# Mutating a nanobody against a fibronectin type-III domain of receptor-type tyrosine-protein phosphatase mu

The nanobody covers a surface made mostly of β-strands on a fibronectin type-III domain of human receptor-type tyrosine-protein phosphatase mu. Segments from near the beginning and end of the domain lie together here, offering backbone groups for hydrogen bonding and a patch of valines and leucines bordered by charged and polar residues.

Target sequence: GPRKLEVVEVKSRQITIRWEPFGYNVTRCHSYNLTVHYCYQVGGQEQVREEVSWDTENSHPQHTITNLSPYTNVSVKLILMNPEGRKESQELIVQTDED

Starting nanobody: EVQLVESGGGVVQPGGSLRLSCAASGFIFSRAGMYWYRQAAGIERELIASILRLGILYYVDSVKGRFTISRDNSENTMYLQMNSLRAEDTGLYYCAKDDDGGLTVYFEASGLDYWGQGTLVTVSS

Here is the predicted structure of the unmutated complex.
Amino acid sequence: GPRKLEVVEVKSRQITIRWEPFGYNVTRCHSYNLTVHYCYQVGGQEQVREEVSWDTENSHPQHTITNLSPYTNVSVKLILMNPEGRKESQELIVQTDED
Amino acid sequence: EVQLVESGGGVVQPGGSLRLSCAASGFIFSRAGMYWYRQAAGIERELIASILRLGILYYVDSVKGRFTISRDNSENTMYLQMNSLRAEDTGLYYCAKDDDGGLTVYFEASGLDYWGQGTLVTVSS
């Protein structure tokens, strides 16, 4: 996974994360897919979501998770998939703000 | 000037509990990301848990559900509650802080410049 993850912004219903661009040596060897995996509790039920990140050419890769509930703990990680396998970033727990 | 002082380490049997503390001074504690790292003999330091300015949390998989990181900004102190301890939890536990505003989680020790002296935790039967 990345060496660091930045939480750029936390709102009541949104979370924005940013990570380091993957280096030329990594992307040169393989094409890859990147998804943002996140989960949270609604009424005691775990909700699991994944969103594909299409902005792999941006020098400052980031992703905004939307449609979240306020004051909710959200577990967030990145999943990188290439022909050689699946790699996950470390998992962060981020609490959304109150309305 | 920056000082981080760990305490609370000791010898405990498997299944036991310990609570580590990191007393901080010399910086605005509430604006810093705070970290617990562990170093077992012959191994590089590994990130165990962190707590950032906005309450953003990270735990390494091996401690999830057993360890709880917390902070008390009024006492300038970070804590690590360690439950259900195992032999593989043995090691020197370090407190560390970032110096970039507490919004970035650093997963590698090389990204952090401020460290305490460590407190030893030994889990043995």
């Amino acid at each position: 996974g990345p060496r660091k993850l930045e939480v750029v912004e936390v709102k009541s219903r949104q979370i924005t994360i940013r990570w380091e661009p993957f280096g030329y040596n990594v992307t040169r060897c393989h094409s890859y897919n990147l998804t943002v995996h996140y989960c949270y509790q609604v009424g005691g039920q775990e909700q699991v979501r994944e969103e594909v990140s299409w902005d792999t050419e941006n020098s400052h890769p980031q992703h905004t998770i939307t449609n979240l509930s306020p004051y909710t703990n959200v577990s967030v990680k990145l999943i990188l998939m290439n022909p050689e396998g699946r790699k996950e970033s470390q998992e962060l727990i981020v609490q959304t703000d109150e309305d | 000037e920056v000082q981080l002082v760990e305490s609370g380490g000791g010898v405990v049997q498997p299944g036991g509990s310990l609570r580590l503390s990191c007393a901080a001074s010399g910086f605005i504690f509430s604006r810093a990301g705070m970290y617990w790292y562990r170093q077992a003999a012959g191994i590089e330091r590994e990130l165990i848990a962190s707590i950032l300015r906005l309450g953003i949390l990270y735990y390494v998989d091996s401690v999830k559900g057993r360890f709880t990181i917390s902070r008390d900004n009024s006492e300038n102190t970070m804590y690590l509650q360690m439950n259900s301890l195992r032999a593989e939890d043995t090691g020197l536990y370090y407190c560390a802080k970032d110096d970039d505003g507490g919004l970035t989680v650093y997963f590698e020790a090389s990204g952090l410049d401020y460290w305490g002296q460590g407190t030893l935790v030994t889990v043995s039967s």

The structures and all effects on binding come from a computer model's assessment of the interface, and none has been measured. Residues are numbered sequentially along each chain, without an antibody numbering scheme.

In the starting complex, the binder's CDR3 runs along the target's early segment, with Leu103, Val105 and Phe107 making backbone hydrogen bonds to target Val7, Leu5 and Arg3, respectively. CDR2 meets the late segment, where binder Leu57 pairs with the backbone of target Ile93. Nearby, framework Lys64 forms a salt bridge with target Glu91.

All mutations are in the binder. Each mutant is made from, and compared with, the best design so far, called the reference. At first this is the starting nanobody.

Mutant 1. L57I, in CDR2, is predicted to be damaging. Leu57 hydrogen-bonds to target Ile93 through its backbone, whereas the mutant cannot be placed reliably on the target. Isoleucine has the same backbone groups, so any cost may come from moving the side chain's branch point closer to the main chain. The reference is unchanged.

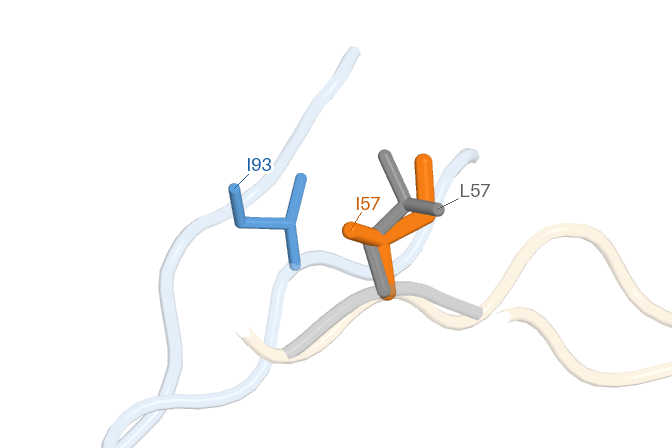
L57I beside target Ile93, with the old side chain in gray, the new one in orange and the target in blue. Dashes in these pictures mark polar contacts in a single prediction; the text goes by what most predictions agree on, which may be fewer bonds.

Mutant 2. L57M decreases predicted affinity. Methionine is hydrophobic and unbranched, yet the complex becomes too uncertain to confirm the bond to target Ile93. Branching near the backbone cannot explain both results at this position, which suggests a preference for leucine's particular shape.

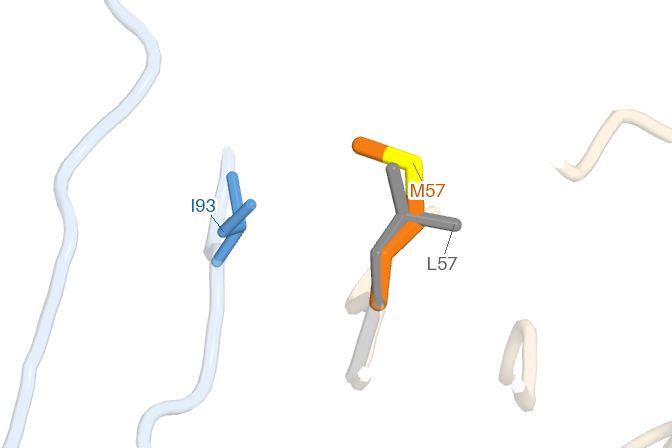
L57M next to target Ile93.

Mutant 3. F107Y, in CDR3, is predicted to be harmful. Besides its backbone bond to target Arg3, Phe107 lies against target Arg3, Lys4, Leu5, Gln90 and Leu92, bridging the two segments. Tyrosine adds a hydroxyl that may be hard to accommodate there, although the mutant gives no dependable structure in which to check this.

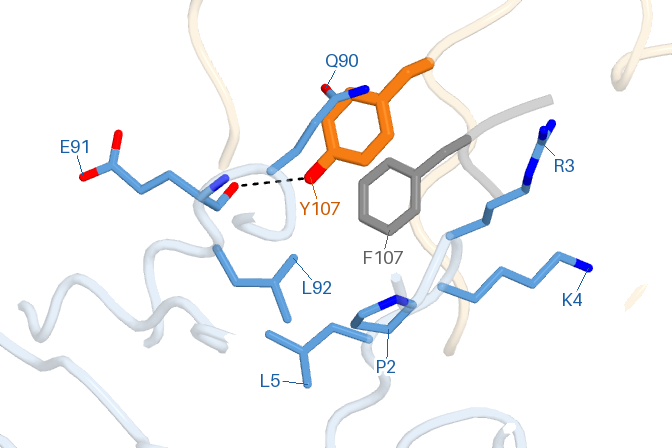
F107Y among target residues including Arg3, Leu5, Gln90 and Leu92.

Mutant 4. With V105I, the nanobody is predicted to bind more weakly. Val105, in CDR3, pairs with the backbone of target Leu5 and rests its side chain on target Leu92. With isoleucine, the binding mode is unresolved. An extra carbon on a stiff, β-branched side chain may be awkward where backbone pairing limits movement.

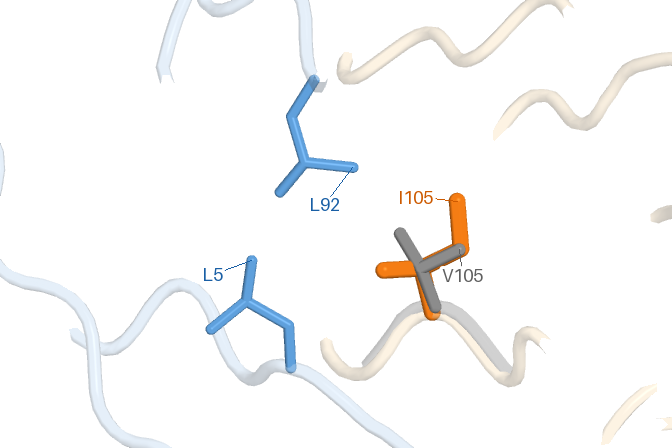
V105I with target Leu5 and Leu92.

Mutant 5. E108Q lowers predicted affinity. Glu108, in CDR3, lies against target Arg3 and forms a salt bridge with it. Glutamine has nearly the same shape but no charge, so lost attraction to the arginine is a plausible cause. The mutant's own contacts are uncertain.

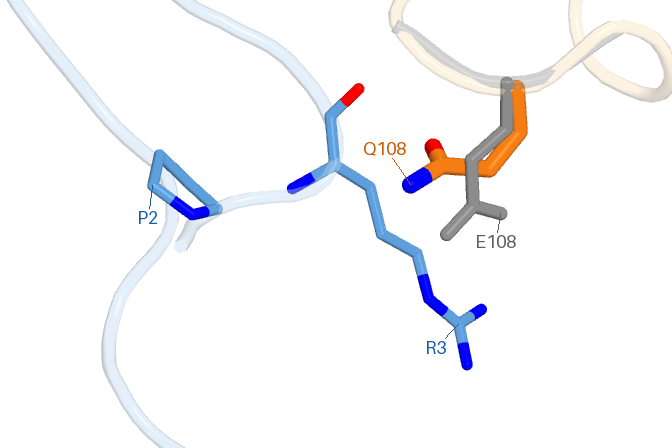
E108Q laid onto the reference pose, near target Pro2 and Arg3.

Mutant 6. D100R, a charge reversal in CDR3, is predicted to be damaging. Asp100 has no consistent contact with the target, so contacts do not explain why the mutant lacks a well-defined complex. The starting prediction may simply be easy to unsettle, a reason to treat the explanations so far with caution.

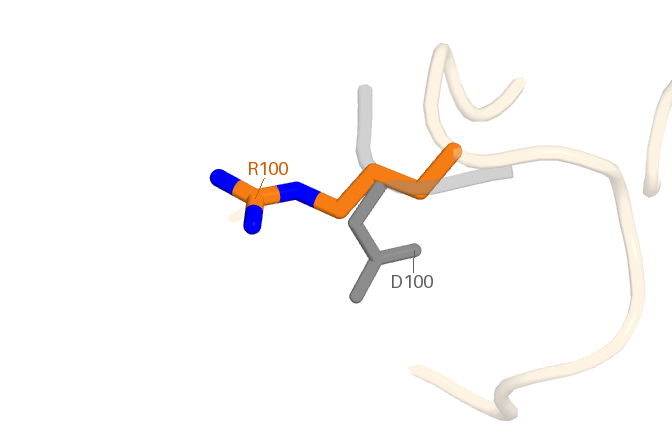
D100R, with no target residue close enough to be drawn.

Mutant 7. L103E is predicted to be harmful. Leu103, in CDR3, makes a backbone hydrogen bond to target Val7, and no trustworthy arrangement emerges with glutamate. A carboxylate is costly to strip of water, which could make it a poor neighbor for this nonpolar target residue.

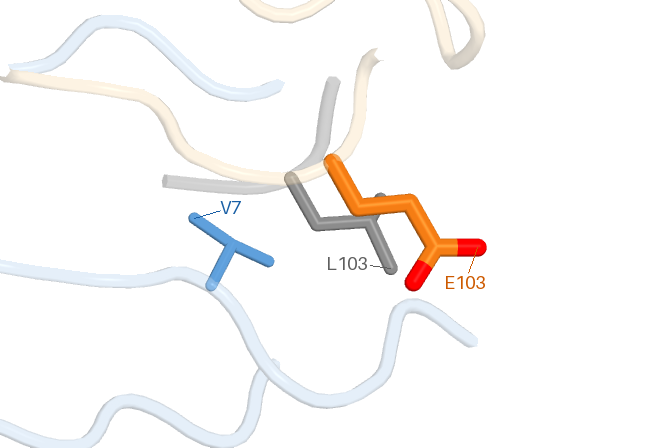
L103E alongside target Val7.

Mutant 8. Predicted affinity decreases with V105W. Valine's backbone bond to target Leu5 and its contact with target Leu92 give way to an uncertain interface. Tryptophan offers much more hydrophobic surface, but its rigid double ring may be too large to let the backbones meet.

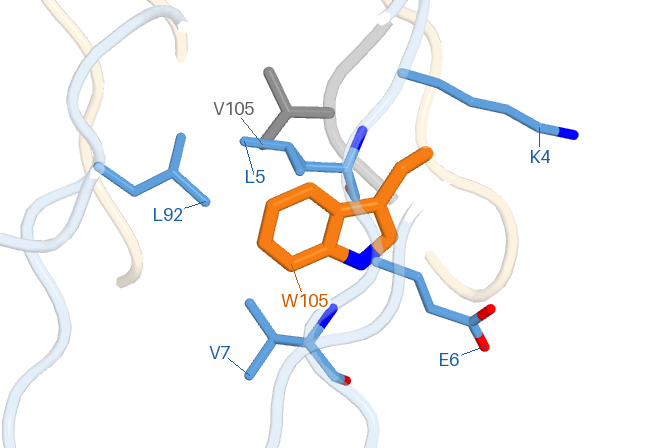
V105W superimposed on the reference pose, with target Lys4 through Val7 and Leu92.

Mutant 9. The Y59W mutant is predicted to bind more weakly. Tyr59, in CDR2, only grazes target Glu91, and with tryptophan the nanobody has no clear placement. The mutation enlarges the ring and removes the hydroxyl, but so faint a contact does little to explain the result.

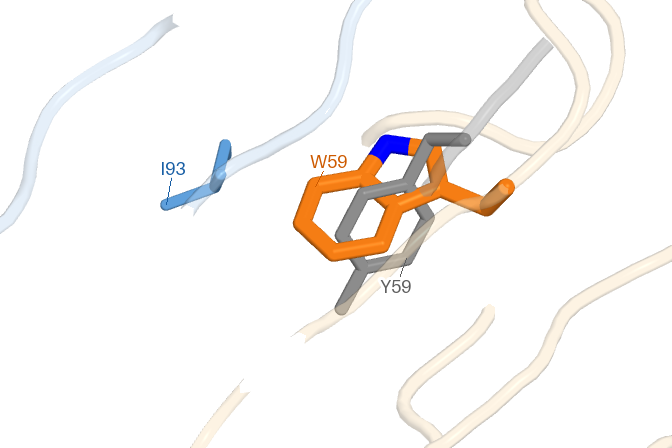
Y59W near target Ile93.

Mutant 10. T104G is predicted to be damaging. Thr104 touches target Lys4 and sits between CDR3 residues that pair with the target's backbone. Glycine removes the side chain and frees the main chain, which may loosen this extended stretch. The mutant's position on the target is uncertain, and the starting nanobody remains the reference.

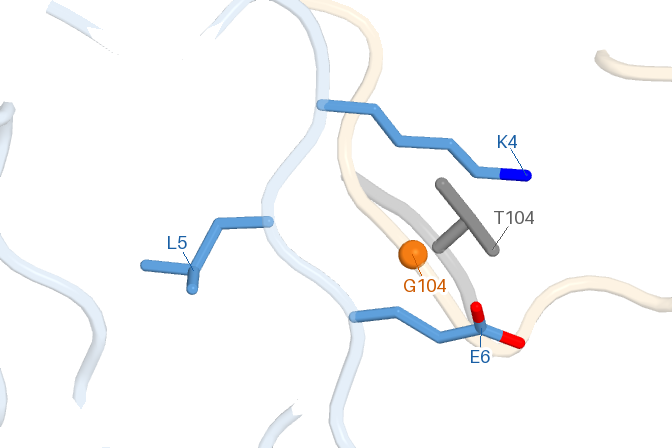
T104G opposite target Lys4, Leu5 and Glu6.

Mutant 11. V105M is predicted to be advantageous. Met105 keeps both the backbone bond to target Leu5 and the contact with target Leu92. The differences appear in CDR2, where Tyr59 now rests on target Ile93 and Tyr58 leaves target Leu92. A flexible, unbranched side chain may fit where isoleucine and tryptophan do not, letting the nanobody settle a little differently. This mutant becomes the reference.

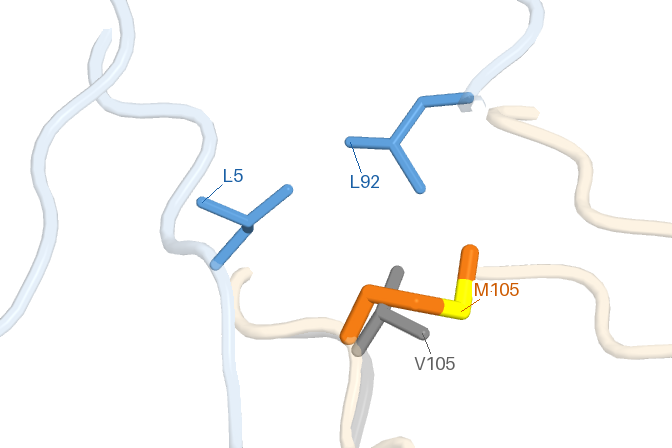
V105M with target Leu5 and Leu92.

Mutant 12. T104L is predicted to be very harmful. In the new reference, Thr104 contacts target Lys4 and Glu6, while the leucine mutant yields no reliable complex. Taken with the glycine result, this suggests that threonine suits the site by being small, polar enough for charged neighbors and inclined toward an extended backbone.

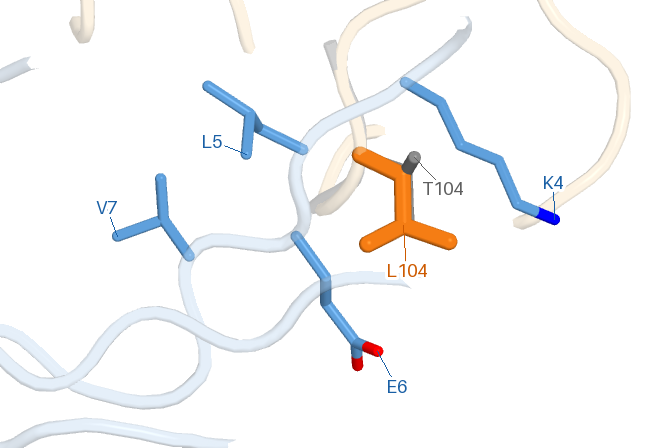
T104L laid onto the reference pose, beside target Lys4 through Val7.

Mutant 13. L57I, now in the presence of Met105, sharply decreases predicted affinity. Leu57 still pairs with target Ile93 in the reference, and isoleucine again leaves the binding mode unresolved. Seeing the same direction in two backgrounds strengthens the case for leucine, which stays.

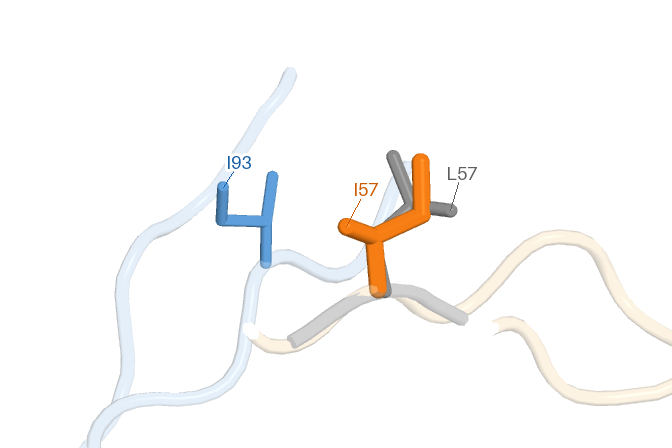
L57I in the Met105 background, next to target Ile93.

Mutant 14. With I56V, the nanobody is predicted to bind much more tightly. This CDR2 residue sits on the hydrophobic patch of target Val7, Leu92 and Val94, and valine keeps those contacts despite being a carbon shorter. Elsewhere, binder Leu54 gains contact with target Val10, and binder Thr104 loses contact with target Glu6. The smaller side chain may let CDR2 seat more closely and extend its hydrophobic footprint. The reference now carries I56V and V105M.

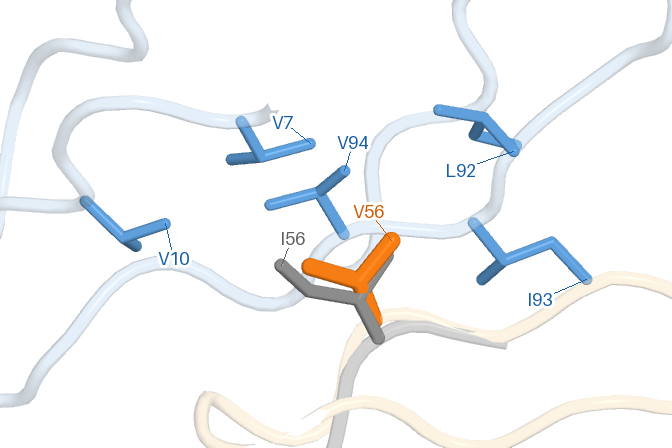
I56V with target Val7, Val10, Leu92, Ile93 and Val94.

Mutant 15. M105I is predicted to be harmful. Ile105 makes the same backbone bond to target Leu5 and touches target Leu92 just as methionine does, so the contacts do not explain the difference. The result agrees with V105I and with the inference that flexibility helps a larger side chain fit here. Met105 is retained.

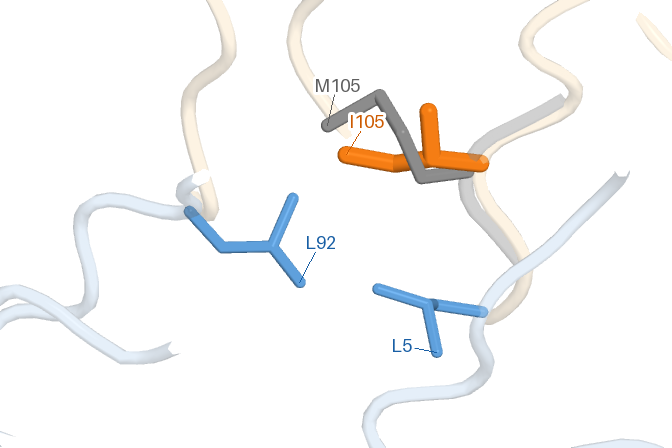
M105I beside target Leu5 and Leu92.

Mutant 16. Predicted affinity decreases steeply with F107N. In the reference, Phe107 still spans target Arg3, Lys4, Leu5, Gln90 and Leu92, but the asparagine mutant cannot be positioned with any certainty. A short, polar amide probably cannot replace the broad nonpolar face that the ring presents to both target segments.

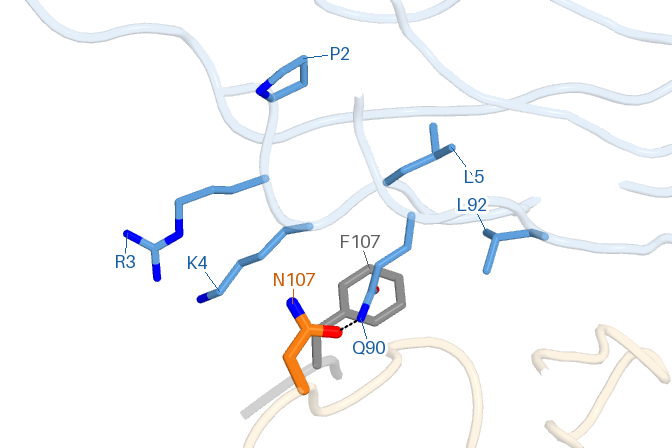
F107N among target Pro2 through Leu5, Gln90 and Leu92.

Mutant 17. F107W is predicted to be severely damaging. Trp107 still touches target Gln90 and Leu92, but loses the backbone bond to target Arg3 and the packing along Arg3 to Leu5. Binder Leu103 and Met105 also lose their backbone bonds, and Thr104 leaves target Lys4. A new contact between binder Leu57 and target Ile93 does not compensate. The larger ring appears to pry CDR3 off the strand, and together with tyrosine and asparagine it points to a site selective for both size and polarity.

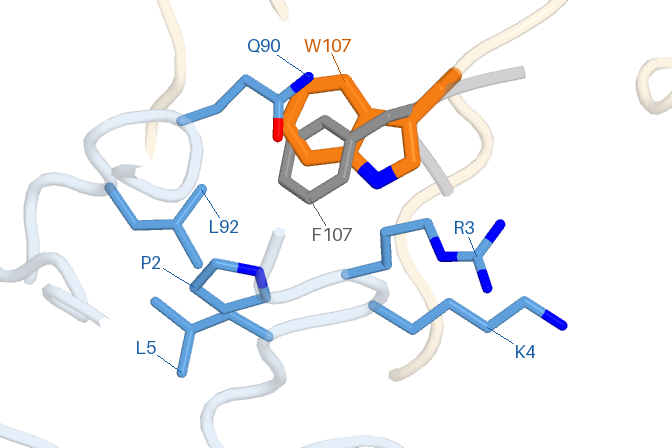
F107W with target Pro2 through Leu5, Gln90 and Leu92.

Mutant 18. The Y59R mutant is predicted to bind far more weakly. Tyr59 lies against target Ile93 in the reference, whereas Arg59 finds no lasting partner on the target. A flat ring probably covers this hydrophobic side chain better than a mobile, charged one does. The earlier tryptophan result suggests that being aromatic is not enough.

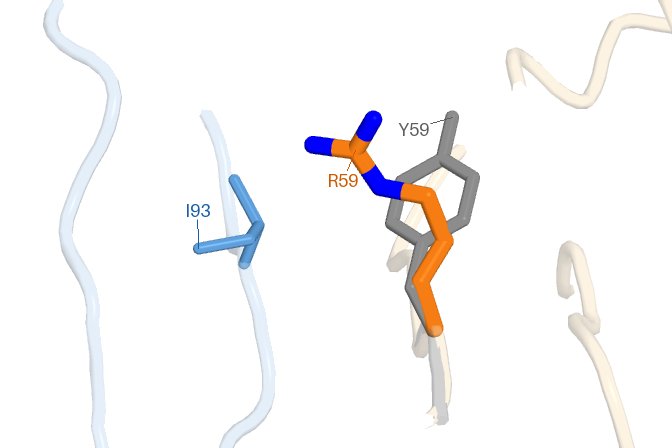
Y59R near target Ile93.

Mutant 19. Y106N, in CDR3, is predicted to be very harmful. Tyr106 rests against target Lys4, while Asn106 makes no consistent contact. Binder Thr104 now touches and hydrogen-bonds to target Glu6, but binder Leu103, Met105 and Phe107 all lose their backbone bonds to the target. Aromatic rings often lie along lysine's hydrocarbon stem, and this one may help hold CDR3 in line with the strand. The mutation is not kept.

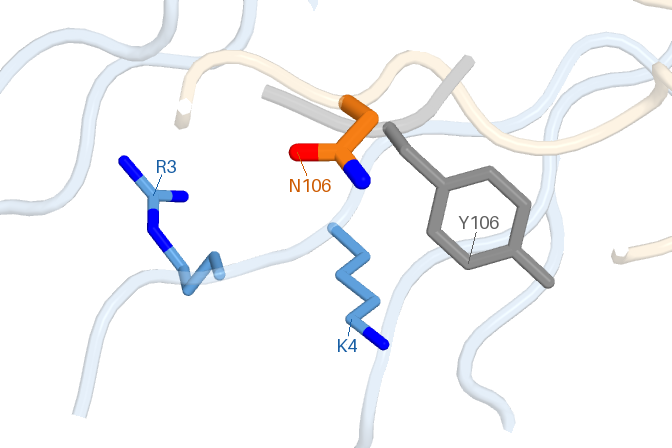
Y106N beside target Arg3 and Lys4.

The best design overall is mutant 14, which carries I56V and V105M. Its interface is modelled with confidence, and it is predicted to bind much more tightly than the starting nanobody.

Final nanobody: EVQLVESGGGVVQPGGSLRLSCAASGFIFSRAGMYWYRQAAGIERELIASILRLGVLYYVDSVKGRFTISRDNSENTMYLQMNSLRAEDTGLYYCAKDDDGGLTMYFEASGLDYWGQGTLVTVSS

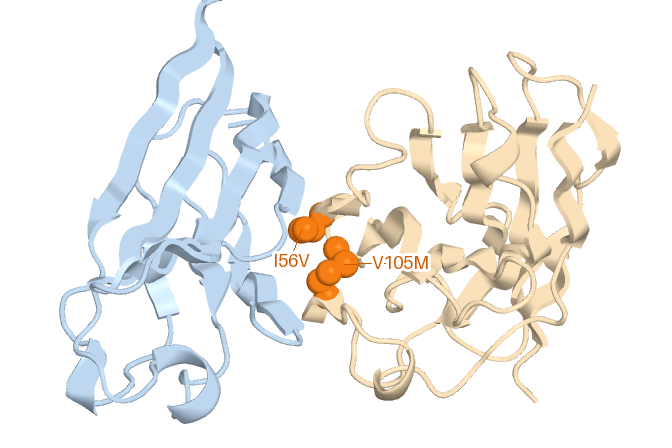
The whole final complex, with the target in pale blue, the binder in pale orange and the side chains of binder Val56 and Met105 as orange spheres.

Against this target, the predictions favor a binder that pairs with the backbone of both segments: binder positions 103, 105 and 107 with target Val7, Leu5 and Arg3, and binder position 57 with target Ile93. Side chains matter even where the contact is through the backbone. Leucine is preferred over isoleucine or methionine at 57, and over glutamate at 103.

Over the hydrophobic patch around target Leu92, the predictions favor fit over bulk. The preferred binder residues are a compact valine at 56, a flexible methionine at 105 and phenylalanine at 107. Around them, binder Leu54 reaches target Val10, Tyr59 covers target Ile93, and Thr104 and Tyr106 meet target Lys4. Framework Lys64 keeps its salt bridge with target Glu91, though its contribution is untested. The case for acidic binder residues at 100 and 108 is less secure, since both are tested only in the starting design, and Glu108 touches target Arg3 without a salt bridge in the final complex.

The predictions disfavor tryptophan at binder positions 59, 105 and 107, isoleucine at 105, and glycine or leucine at 104. They also argue against adding a hydroxyl to Phe107, or trading the rings at 59, 106 and 107 for charged or small polar side chains. Above all, they favor keeping CDR3 paired with the target strand, since new contacts elsewhere do not make up for its loss in these mutants.